# An antibody Fv against a bacterial DUF2188 domain

The surface this antibody covers on its target, a bacterial DUF2188 domain-containing protein, is built largely from β-strands and an adjoining loop. It mixes exposed aromatic and aliphatic side chains with charged groups and accessible backbone. Every structure described here is a model, and every binding outcome is a prediction drawn from modelling rather than a measurement.

Target sequence: MASREQNEHKFTHWVTLPGGGRRYWLEISGRHGWYARYVKEVDATEQTTRFCQEIYNPSGELVEVHEKFPTDKGHRKVR

Starting antibody: VH: QVQLQQPGAEVVKPGASVRLSCKASGYTFTEEHMNWVKQRPGQGLEWIGNILPYSGSTNHNEKFKSKATLTADTSSSTAYMQLSSLTSDDSAVYYCARGLDQLDDDNYWGQGTTLTVSS VL: DVQMTQSPASLSVSVGETVTITCRASENIFKLLAWYQQKQGKSPQLLVYAADKLAAGVPSRFSGSGSGTQYSLKINSLQSEDFGSYYCQHGYSTPITFGSGTKLEIK

Predicted starting complex, target first:
Amino acid sequence: MASREQNEHKFTHWVTLPGGGRRYWLEISGRHGWYARYVKEVDATEQTTRFCQEIYNPSGELVEVHEKFPTDKGHRKVR
Amino acid sequence: QVQLQQPGAEVVKPGASVRLSCKASGYTFTEEHMNWVKQRPGQGLEWIGNILPYSGSTNHNEKFKSKATLTADTSSSTAYMQLSSLTSDDSAVYYCARGLDQLDDDNYWGQGTTLTVSS
Amino acid sequence: DVQMTQSPASLSVSVGETVTITCRASENIFKLLAWYQQKQGKSPQLLVYAADKLAAGVPSRFSGSGSGTQYSLKINSLQSEDFGSYYCQHGYSTPITFGSGTKLEIK
């Protein structure tokens, strides 16, 4: 079980979800205005419920998702 | 505090199978991918595949898809890789590793198991 | 699949010199790139993660740079303990791939 402290250190942003869980994210800049976002959701006990990578184009549109947890689904295009 | 424990050596005969182990401690085993990496003597690093112990989902390098079977035992925090139909080309050091997503410096490698396929 | 092209394959240099090793990815990997040092008979050791962040305990003479598809590892004022093999590795997608390696030999 990852601690809340570990998640707060690893991810720079978060919000509280209904029920006491959290959604964390970290943005990483690419080239030419593209960026990635790593998104982790946990329940009230800080157990991971979802983890994915999101790829955004320069217009801020989501174009690719890689679901990593609870099942690794590989990269897939959204657009 | 994170540790990935691997046996140091295995010697097996051609045509046999072997199951290599990687016992994890110091982190939440089920939530992190465990990766396997091959290195032949004097050669580079080749990623074999990984497993997410929570779901058992796996990804393989296509080169190793028929050679390597990846499993995990969540009750013992141990990842396994079974290598089948062994040949001399399978003689190598095999590492388990976590933290290959490169989001942080939580990167840990086992010491490696030296597999020798010898008649 | 993302291919990593690492150069040079080997270098023979003297203590005190500056070394630059490069990796080119076949597509944007968003700085999800590591550099490892590997000594003979040992497992790889992380030097740099996220392209330009130094791992804990790594001397400041090491630095990483790059974005998109072009990445570099620089070693300033080379020390005798820096000889060995160096690998880049992307963590962007599966299959995960490593560069072919750079063998650094001390003259």

Antibody residues carry the prefix H: for the heavy chain or L: for the light chain, and target residues carry none. Numbering runs sequentially along each chain and follows no antibody convention.

At the outset, CDR-H1 and CDR-H2 lie against the stretch from Lys68 to Asp72, CDR-H3 reaches Lys10 and Tyr38, and the light chain covers a patch that includes Trp34, Ile55 and His75. Each mutant is made from the best design so far, called the incumbent, and compared with it.

1. With H:glutamate 31 to aspartate and H:tyrosine 54 to serine, the binder is predicted to underperform the incumbent. H:Glu31 hydrogen-bonds to Thr48 and rests against Phe69, while H:Tyr54 covers Phe69 and Pro70. The mutant has no reliable pose. Both replacements are shorter and may leave Phe69 exposed, but their effects cannot be separated here.

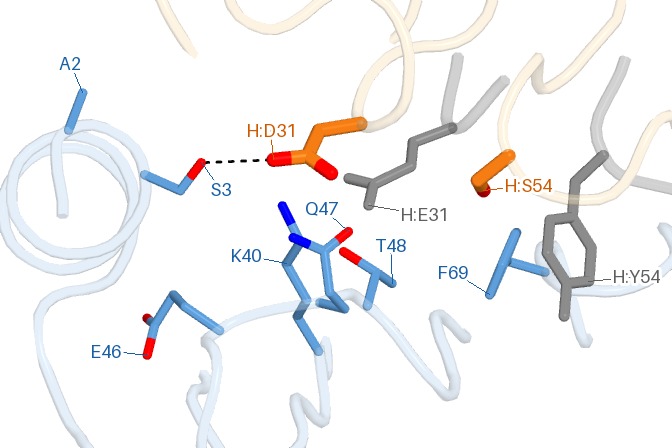
H:glutamate 31 to aspartate and H:tyrosine 54 to serine near Thr48 and Phe69, with old side chains gray, new ones orange and target residues blue. In every panel, a dashed line is a polar contact in that particular model; the text goes by what most predictions agree on, which may be fewer bonds.

2. If the binder takes on H:leucine 52 to arginine, H:aspartate 104 to tryptophan and L:tyrosine 92 to serine, its predicted engagement is impaired. The original residues supply, respectively, nonpolar contact with Phe69, a salt bridge to Lys10, and packing against Gln53, Ile55 and His75. The model cannot place this mutant with confidence, and any of these changes could be responsible.

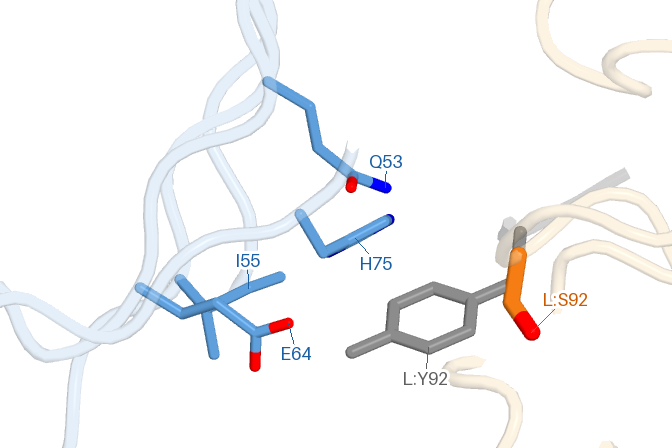
L:tyrosine 92 to serine, laid onto the earlier design's pose, with Gln53, Ile55, Glu64 and His75.

3. The binder bearing H:tyrosine 54 to glutamate, H:serine 57 to asparagine and L:glycine 91 to aspartate is expected to engage less tightly than the incumbent. A carboxylate replaces the ring over Phe69 and Pro70, an amide replaces the hydroxyl bonded to the Asp72 backbone, and another charge appears where glycine grazes Tyr38. No dependable pose emerges, though the cost of burying charge beside aromatic rings is a plausible cause.

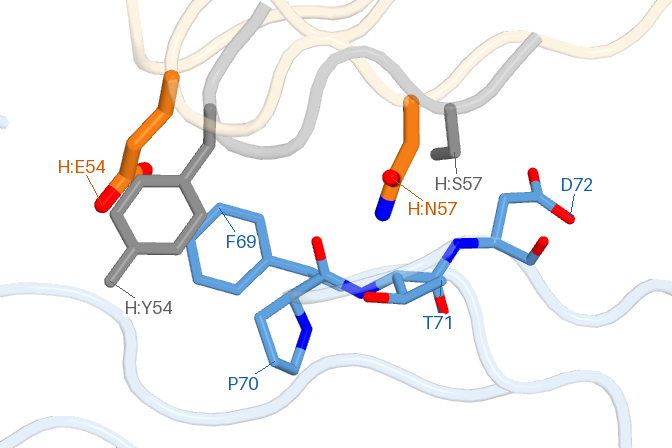
H:tyrosine 54 to glutamate and H:serine 57 to asparagine, laid onto the earlier design's pose, beside Phe69, Pro70, Thr71 and Asp72.

4. H:serine 55 to leucine is a probable impairment to computed binding. The serine hydrogen-bonds to the backbone of Pro70 and sits against Thr71. Leucine has no hydroxyl and needs more room, and its placement is left uncertain. As a lone mutation, it suggests that this site suits a small hydrogen-bond donor.

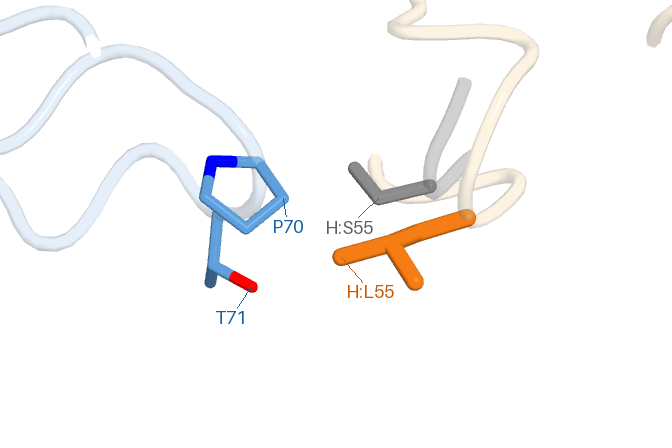
H:serine 55 to leucine beside Pro70 and Thr71.

5. For H:glutamine in place of glutamate at position 31, predicted binding is on par with that of the incumbent. Glutamine keeps both the hydrogen bond to Thr48 and the contact with Phe69. The negative charge therefore seems dispensable when length and a polar tip are preserved. The incumbent stays, with its glutamate.

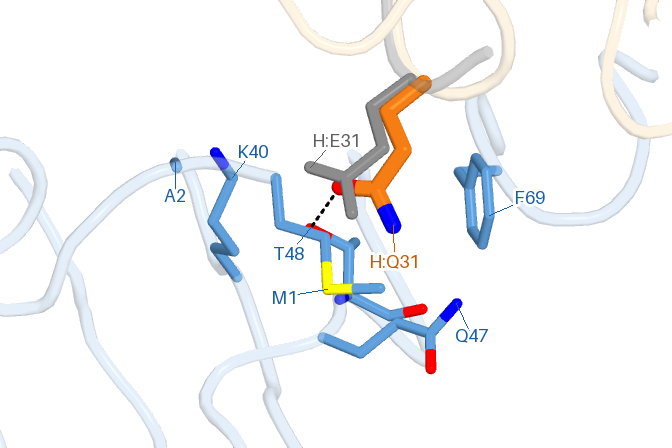
H:glutamate 31 to glutamine with Lys40, Gln47, Thr48 and Phe69.

6. With H:tyrosine 54 to threonine, the binder underperforms the incumbent in the prediction. Threonine retains a hydroxyl but lacks the broad face that tyrosine presents to Phe69 and Pro70, and the complex takes no definite arrangement. The ring is probably what matters, and its loss could also account for mutants 1 and 3.

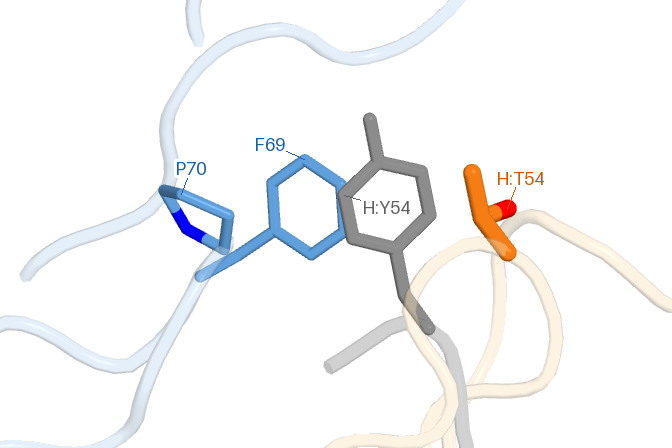
H:tyrosine 54 to threonine next to Phe69 and Pro70.

7. If the binder takes on H:aspartate 104 to asparagine, its modelled engagement will likely be impaired. The aspartate lies against Lys10 and forms a salt bridge with it. Asparagine is nearly the same size but neutral, and it yields no trustworthy pose. In contrast to H:Glu31, this residue appears to need its charge.

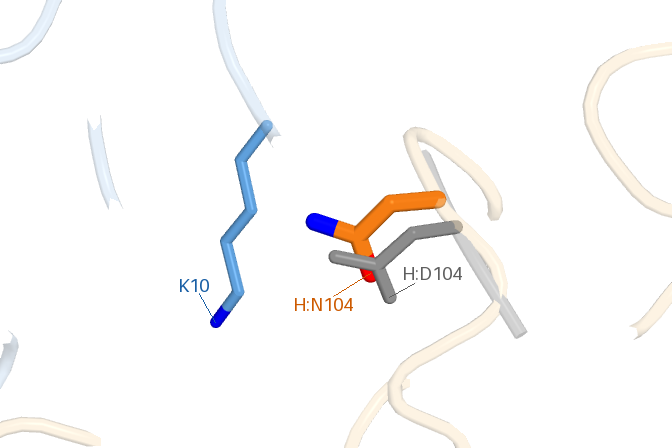
H:aspartate 104 to asparagine opposite Lys10.

8. The binder bearing L:phenylalanine 30 to serine is predicted to hold the target less tightly than the incumbent does. The phenyl ring nestles among Gly30, Trp34, Tyr35, Ala36 and Ile55 of the target. The mutant's position is unresolved, but a small polar side chain would presumably leave this largely hydrophobic patch unfilled.

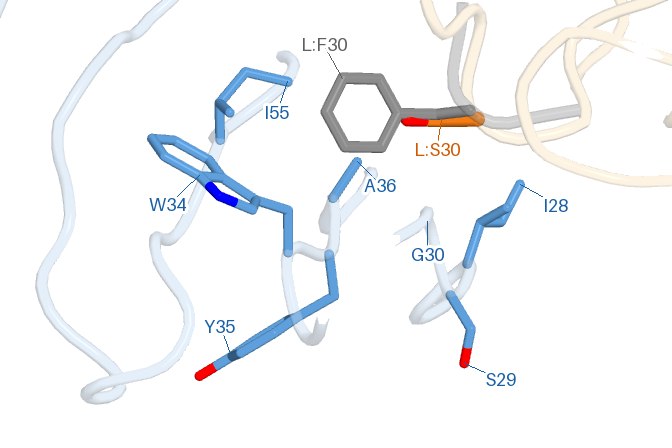
L:phenylalanine 30 to serine among Gly30, Trp34, Tyr35, Ala36 and Ile55.

9. H:histidine 33 to tyrosine with L:asparagine 28 to glycine is a probable improvement in predicted binding. Like histidine, the tyrosine leans on Lys68 and hydrogen-bonds to Asp72. It no longer packs against Asp72, but adds a hydrogen bond to the Lys68 backbone. The glycine gives up only glancing contacts with Gly30, Arg31 and Trp34, and nearby L:Tyr92 loses touch with Ile55. The longer reach of H:Tyr33 is a reasonable explanation, although neither mutation is tested alone. Both pass into the new incumbent.

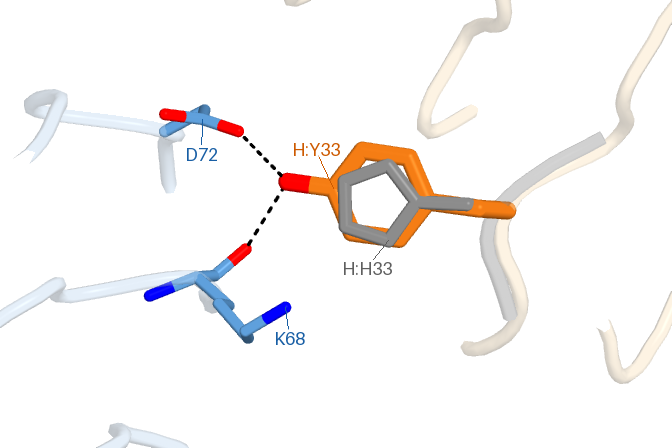
H:histidine 33 to tyrosine with Lys68 and Asp72.

10. For the mutant with H:tyrosine 27 to aspartate, H:aspartate 101 to tryptophan and L:glycine 91 to proline, computed binding is far weaker than the incumbent's. H:Tyr27 has no lasting target contact, and H:Asp101 and L:Gly91 merely brush Lys10 and Tyr38. Such slight contacts do not explain the result, and no credible pose is available. A bulky indole or a rigid proline might distort the binding loops.

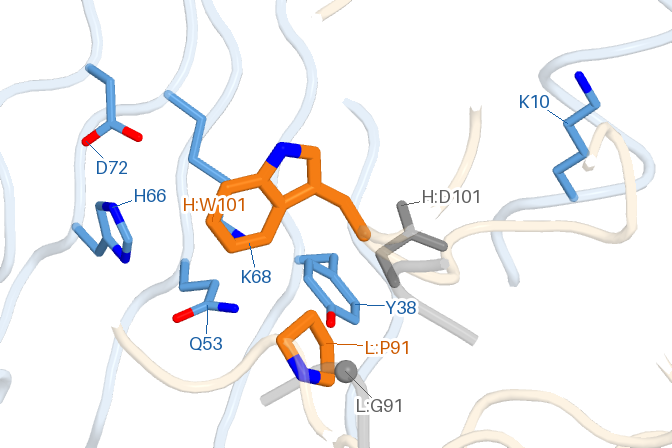
H:aspartate 101 to tryptophan and L:glycine 91 to proline with Lys10, Tyr38, Gln53, His66, Lys68 and Asp72.

11. With H:serine 57 to glutamate and H:aspartate 104 to asparagine, the binder is predicted to fall far short of the incumbent. The second mutation removes the salt-bridge partner of Lys10, already costly in mutant 7. The first trades a hydroxyl bonded to the Asp72 backbone for a carboxylate that Asp72 may repel. Without a settled pose, that added cost remains an inference.

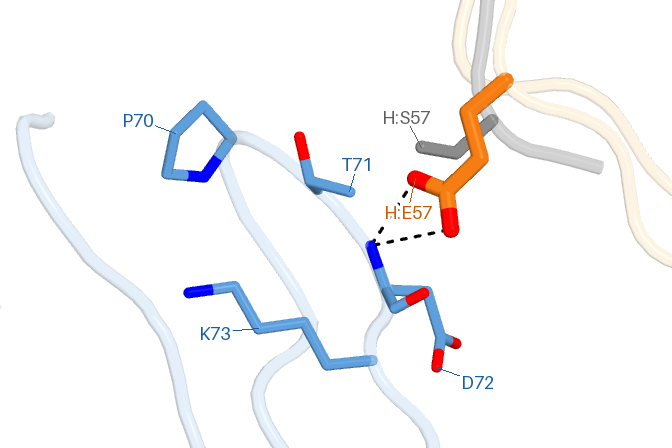
H:serine 57 to glutamate beside Pro70, Thr71, Asp72 and Lys73.

12. If the binder takes on H:leucine 52 to tyrosine and H:serine 57 to alanine, its engagement is expected to be severely impaired. Tyrosine may crowd the space where leucine meets Phe69, and alanine cannot repeat the serine's hydrogen bond to the Asp72 backbone. The modelled arrangement is too doubtful to tell which matters more.

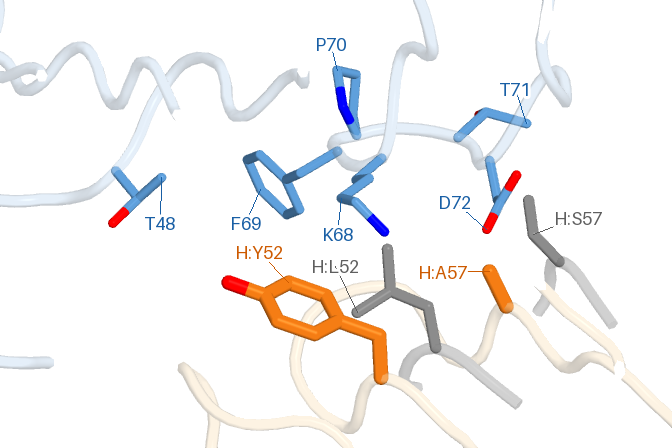
H:leucine 52 to tyrosine and H:serine 57 to alanine along the stretch from Lys68 to Asp72.

13. The binder bearing H:tyrosine 54 to glutamate, H:serine 57 to aspartate and L:lysine 31 to tyrosine engages far less tightly than the incumbent, as predicted by the model. The ring over Phe69 and Pro70 goes, as does the hydroxyl at the Asp72 backbone, and both give way to acids near an acidic target residue. L:Lys31 only skims Ile28 and Ser29. No clear pose results, and the heavy-chain mutations are the likelier culprits.

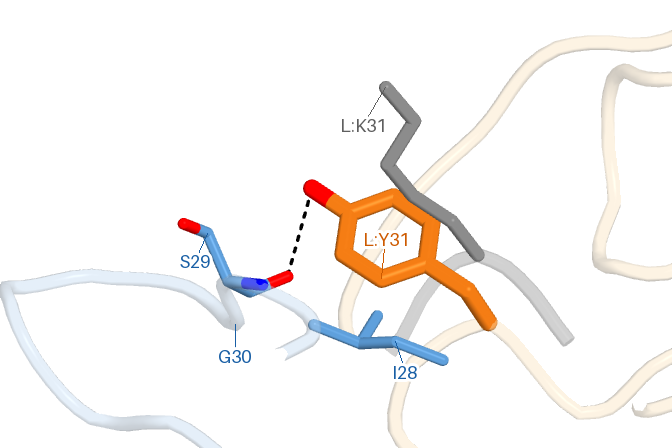
L:lysine 31 to tyrosine near Ile28, Ser29 and Gly30.

14. H:tyrosine 27 to glycine, H:leucine 52 to serine and L:tyrosine 92 to arginine together make a probable, and large, impairment to predicted binding. Serine withdraws nonpolar bulk from Phe69, and arginine displaces a ring that now rests on Gln53, to which L:Tyr92 also makes a backbone hydrogen bond. H:Tyr27 has no steady hold on the target but may support its own loop. The mutant cannot be reliably positioned, and no single cause is isolated.

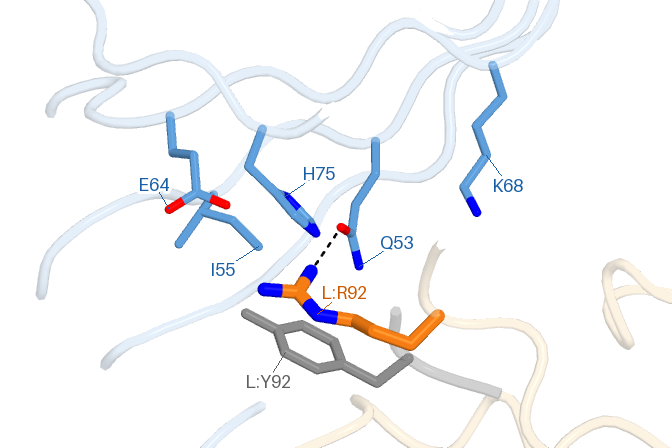
L:tyrosine 92 to arginine with Gln53, Ile55, Glu64, Lys68 and His75.

15. For H:leucine 52 to isoleucine, predicted binding is stronger than that of the incumbent. Both isomers lie against Phe69, and the only other change is that L:Tyr92 stops packing against Gln53, so the contacts do not explain the gain. Branching at the β-carbon may fit the space better or steady the loop. Arginine, tyrosine and serine appeared here only in poorer combinations, consistent with a preference for a medium-sized aliphatic group. This mutant becomes the incumbent.

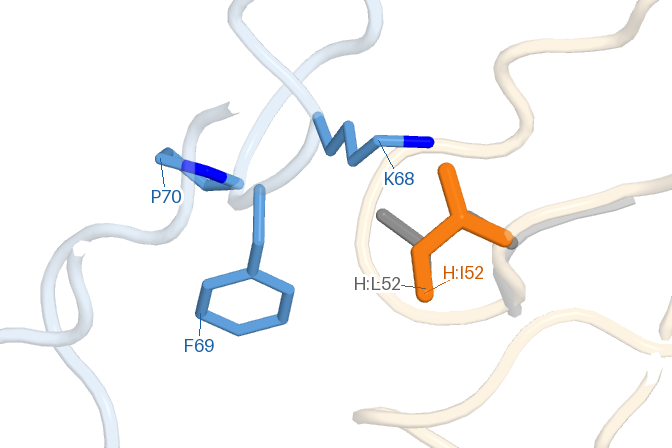
H:leucine 52 to isoleucine beside Lys68, Phe69 and Pro70.

16. With H:serine 57 to threonine and H:asparagine 59 to isoleucine, the binder is computed to underperform the incumbent by a wide margin. Threonine loses the serine's backbone hydrogen bond and packing at Asp72 and only grazes Thr71. Isoleucine touches Asp72 but cannot hydrogen-bond as asparagine does. H:Tyr33 also loses its bond to Asp72, H:Glu31 leaves Phe69, and H:Ser55 leaves Thr71. L:Tyr92 regains contact with Gln53 and His75, evidently too little to compensate. The pair seems to dismantle the polar network around Asp72.

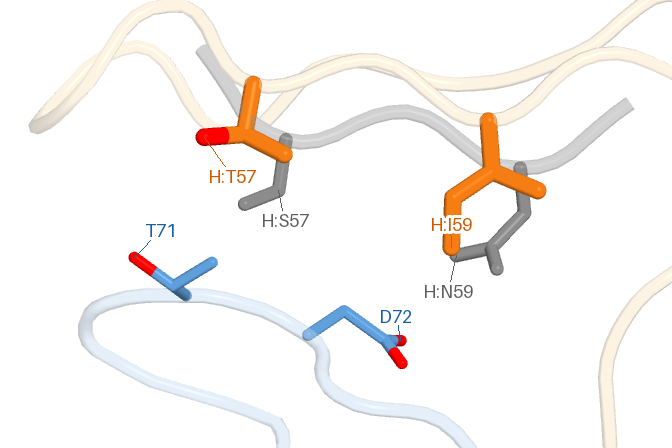
H:serine 57 to threonine and H:asparagine 59 to isoleucine beside Thr71 and Asp72.

17. If the binder takes on H:glutamate 32 to aspartate, H:leucine 103 to tyrosine and L:serine 93 to arginine, its predicted engagement is enhanced. Where leucine meets Lys10 and Tyr38, tyrosine spreads across Phe11, Leu26, Tyr38 and Phe51, a hydrophobic cluster well suited to a ring. Where serine just brushes His75, arginine lies against it and forms a salt bridge with Glu64. Neither acid at H:32 keeps a target contact. New salt bridges also join H:Asp101 to Lys68 and H:Asp106 to Lys10, while H:Tyr33 loses its bond to the Lys68 backbone. The credit cannot be divided, and all three mutations are kept.

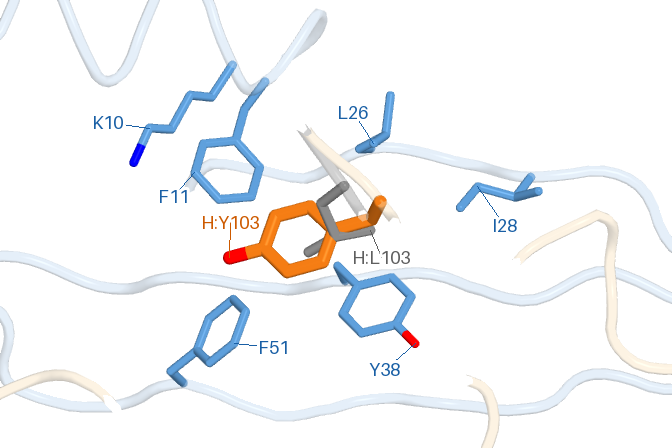
H:leucine 103 to tyrosine among Lys10, Phe11, Leu26, Ile28, Tyr38 and Phe51.

Mutant 17 is the best design overall, with a confidently modelled interface and far better predicted binding than the starting antibody. It carries H:Asp32, H:Tyr33, H:Ile52, H:Tyr103, L:Gly28 and L:Arg93.

Final antibody: VH: QVQLQQPGAEVVKPGASVRLSCKASGYTFTEDYMNWVKQRPGQGLEWIGNIIPYSGSTNHNEKFKSKATLTADTSSSTAYMQLSSLTSDDSAVYYCARGLDQYDDDNYWGQGTTLTVSS VL: DVQMTQSPASLSVSVGETVTITCRASEGIFKLLAWYQQKQGKSPQLLVYAADKLAAGVPSRFSGSGSGTQYSLKINSLQSEDFGSYYCQHGYRTPITFGSGTKLEIK

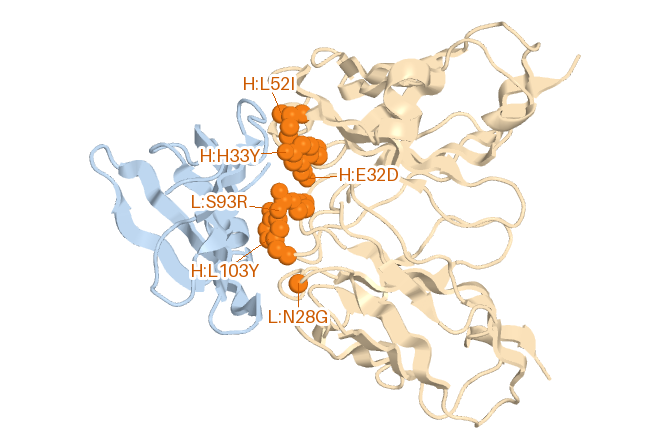
The whole final complex, with the target pale blue, the binder pale orange and the side chains that differ from the start as orange spheres.

The predictions favor aromatic rings on the target's nonpolar patches: L:Phe30 by Trp34 and Ile55, H:Tyr54 on Phe69 and Pro70, and, on less direct evidence, H:Tyr103 in the cluster around Tyr38. At H:52 they prefer isoleucine to leucine. Along the loop from Pro70 to Asp72 they favor compact hydrogen-bonding residues, namely H:Ser55, H:Ser57 and H:Asn59, with H:Tyr33 also reaching Asp72.

Lys10 calls for a negative charge at H:104. The final model adds H:Asp106 beside that lysine, H:Asp101 at Lys68 and L:Arg93 at Glu64, although H:Arg98 remains close to the like charge of Lys10. At H:31, glutamate and glutamine serve about equally. The changes to avoid, by these predictions, are shrinking the rings at L:30 and H:54, neutralizing H:Asp104, and putting bulky, nonpolar or acidic groups in place of the small polar residues that face the Asp72 loop.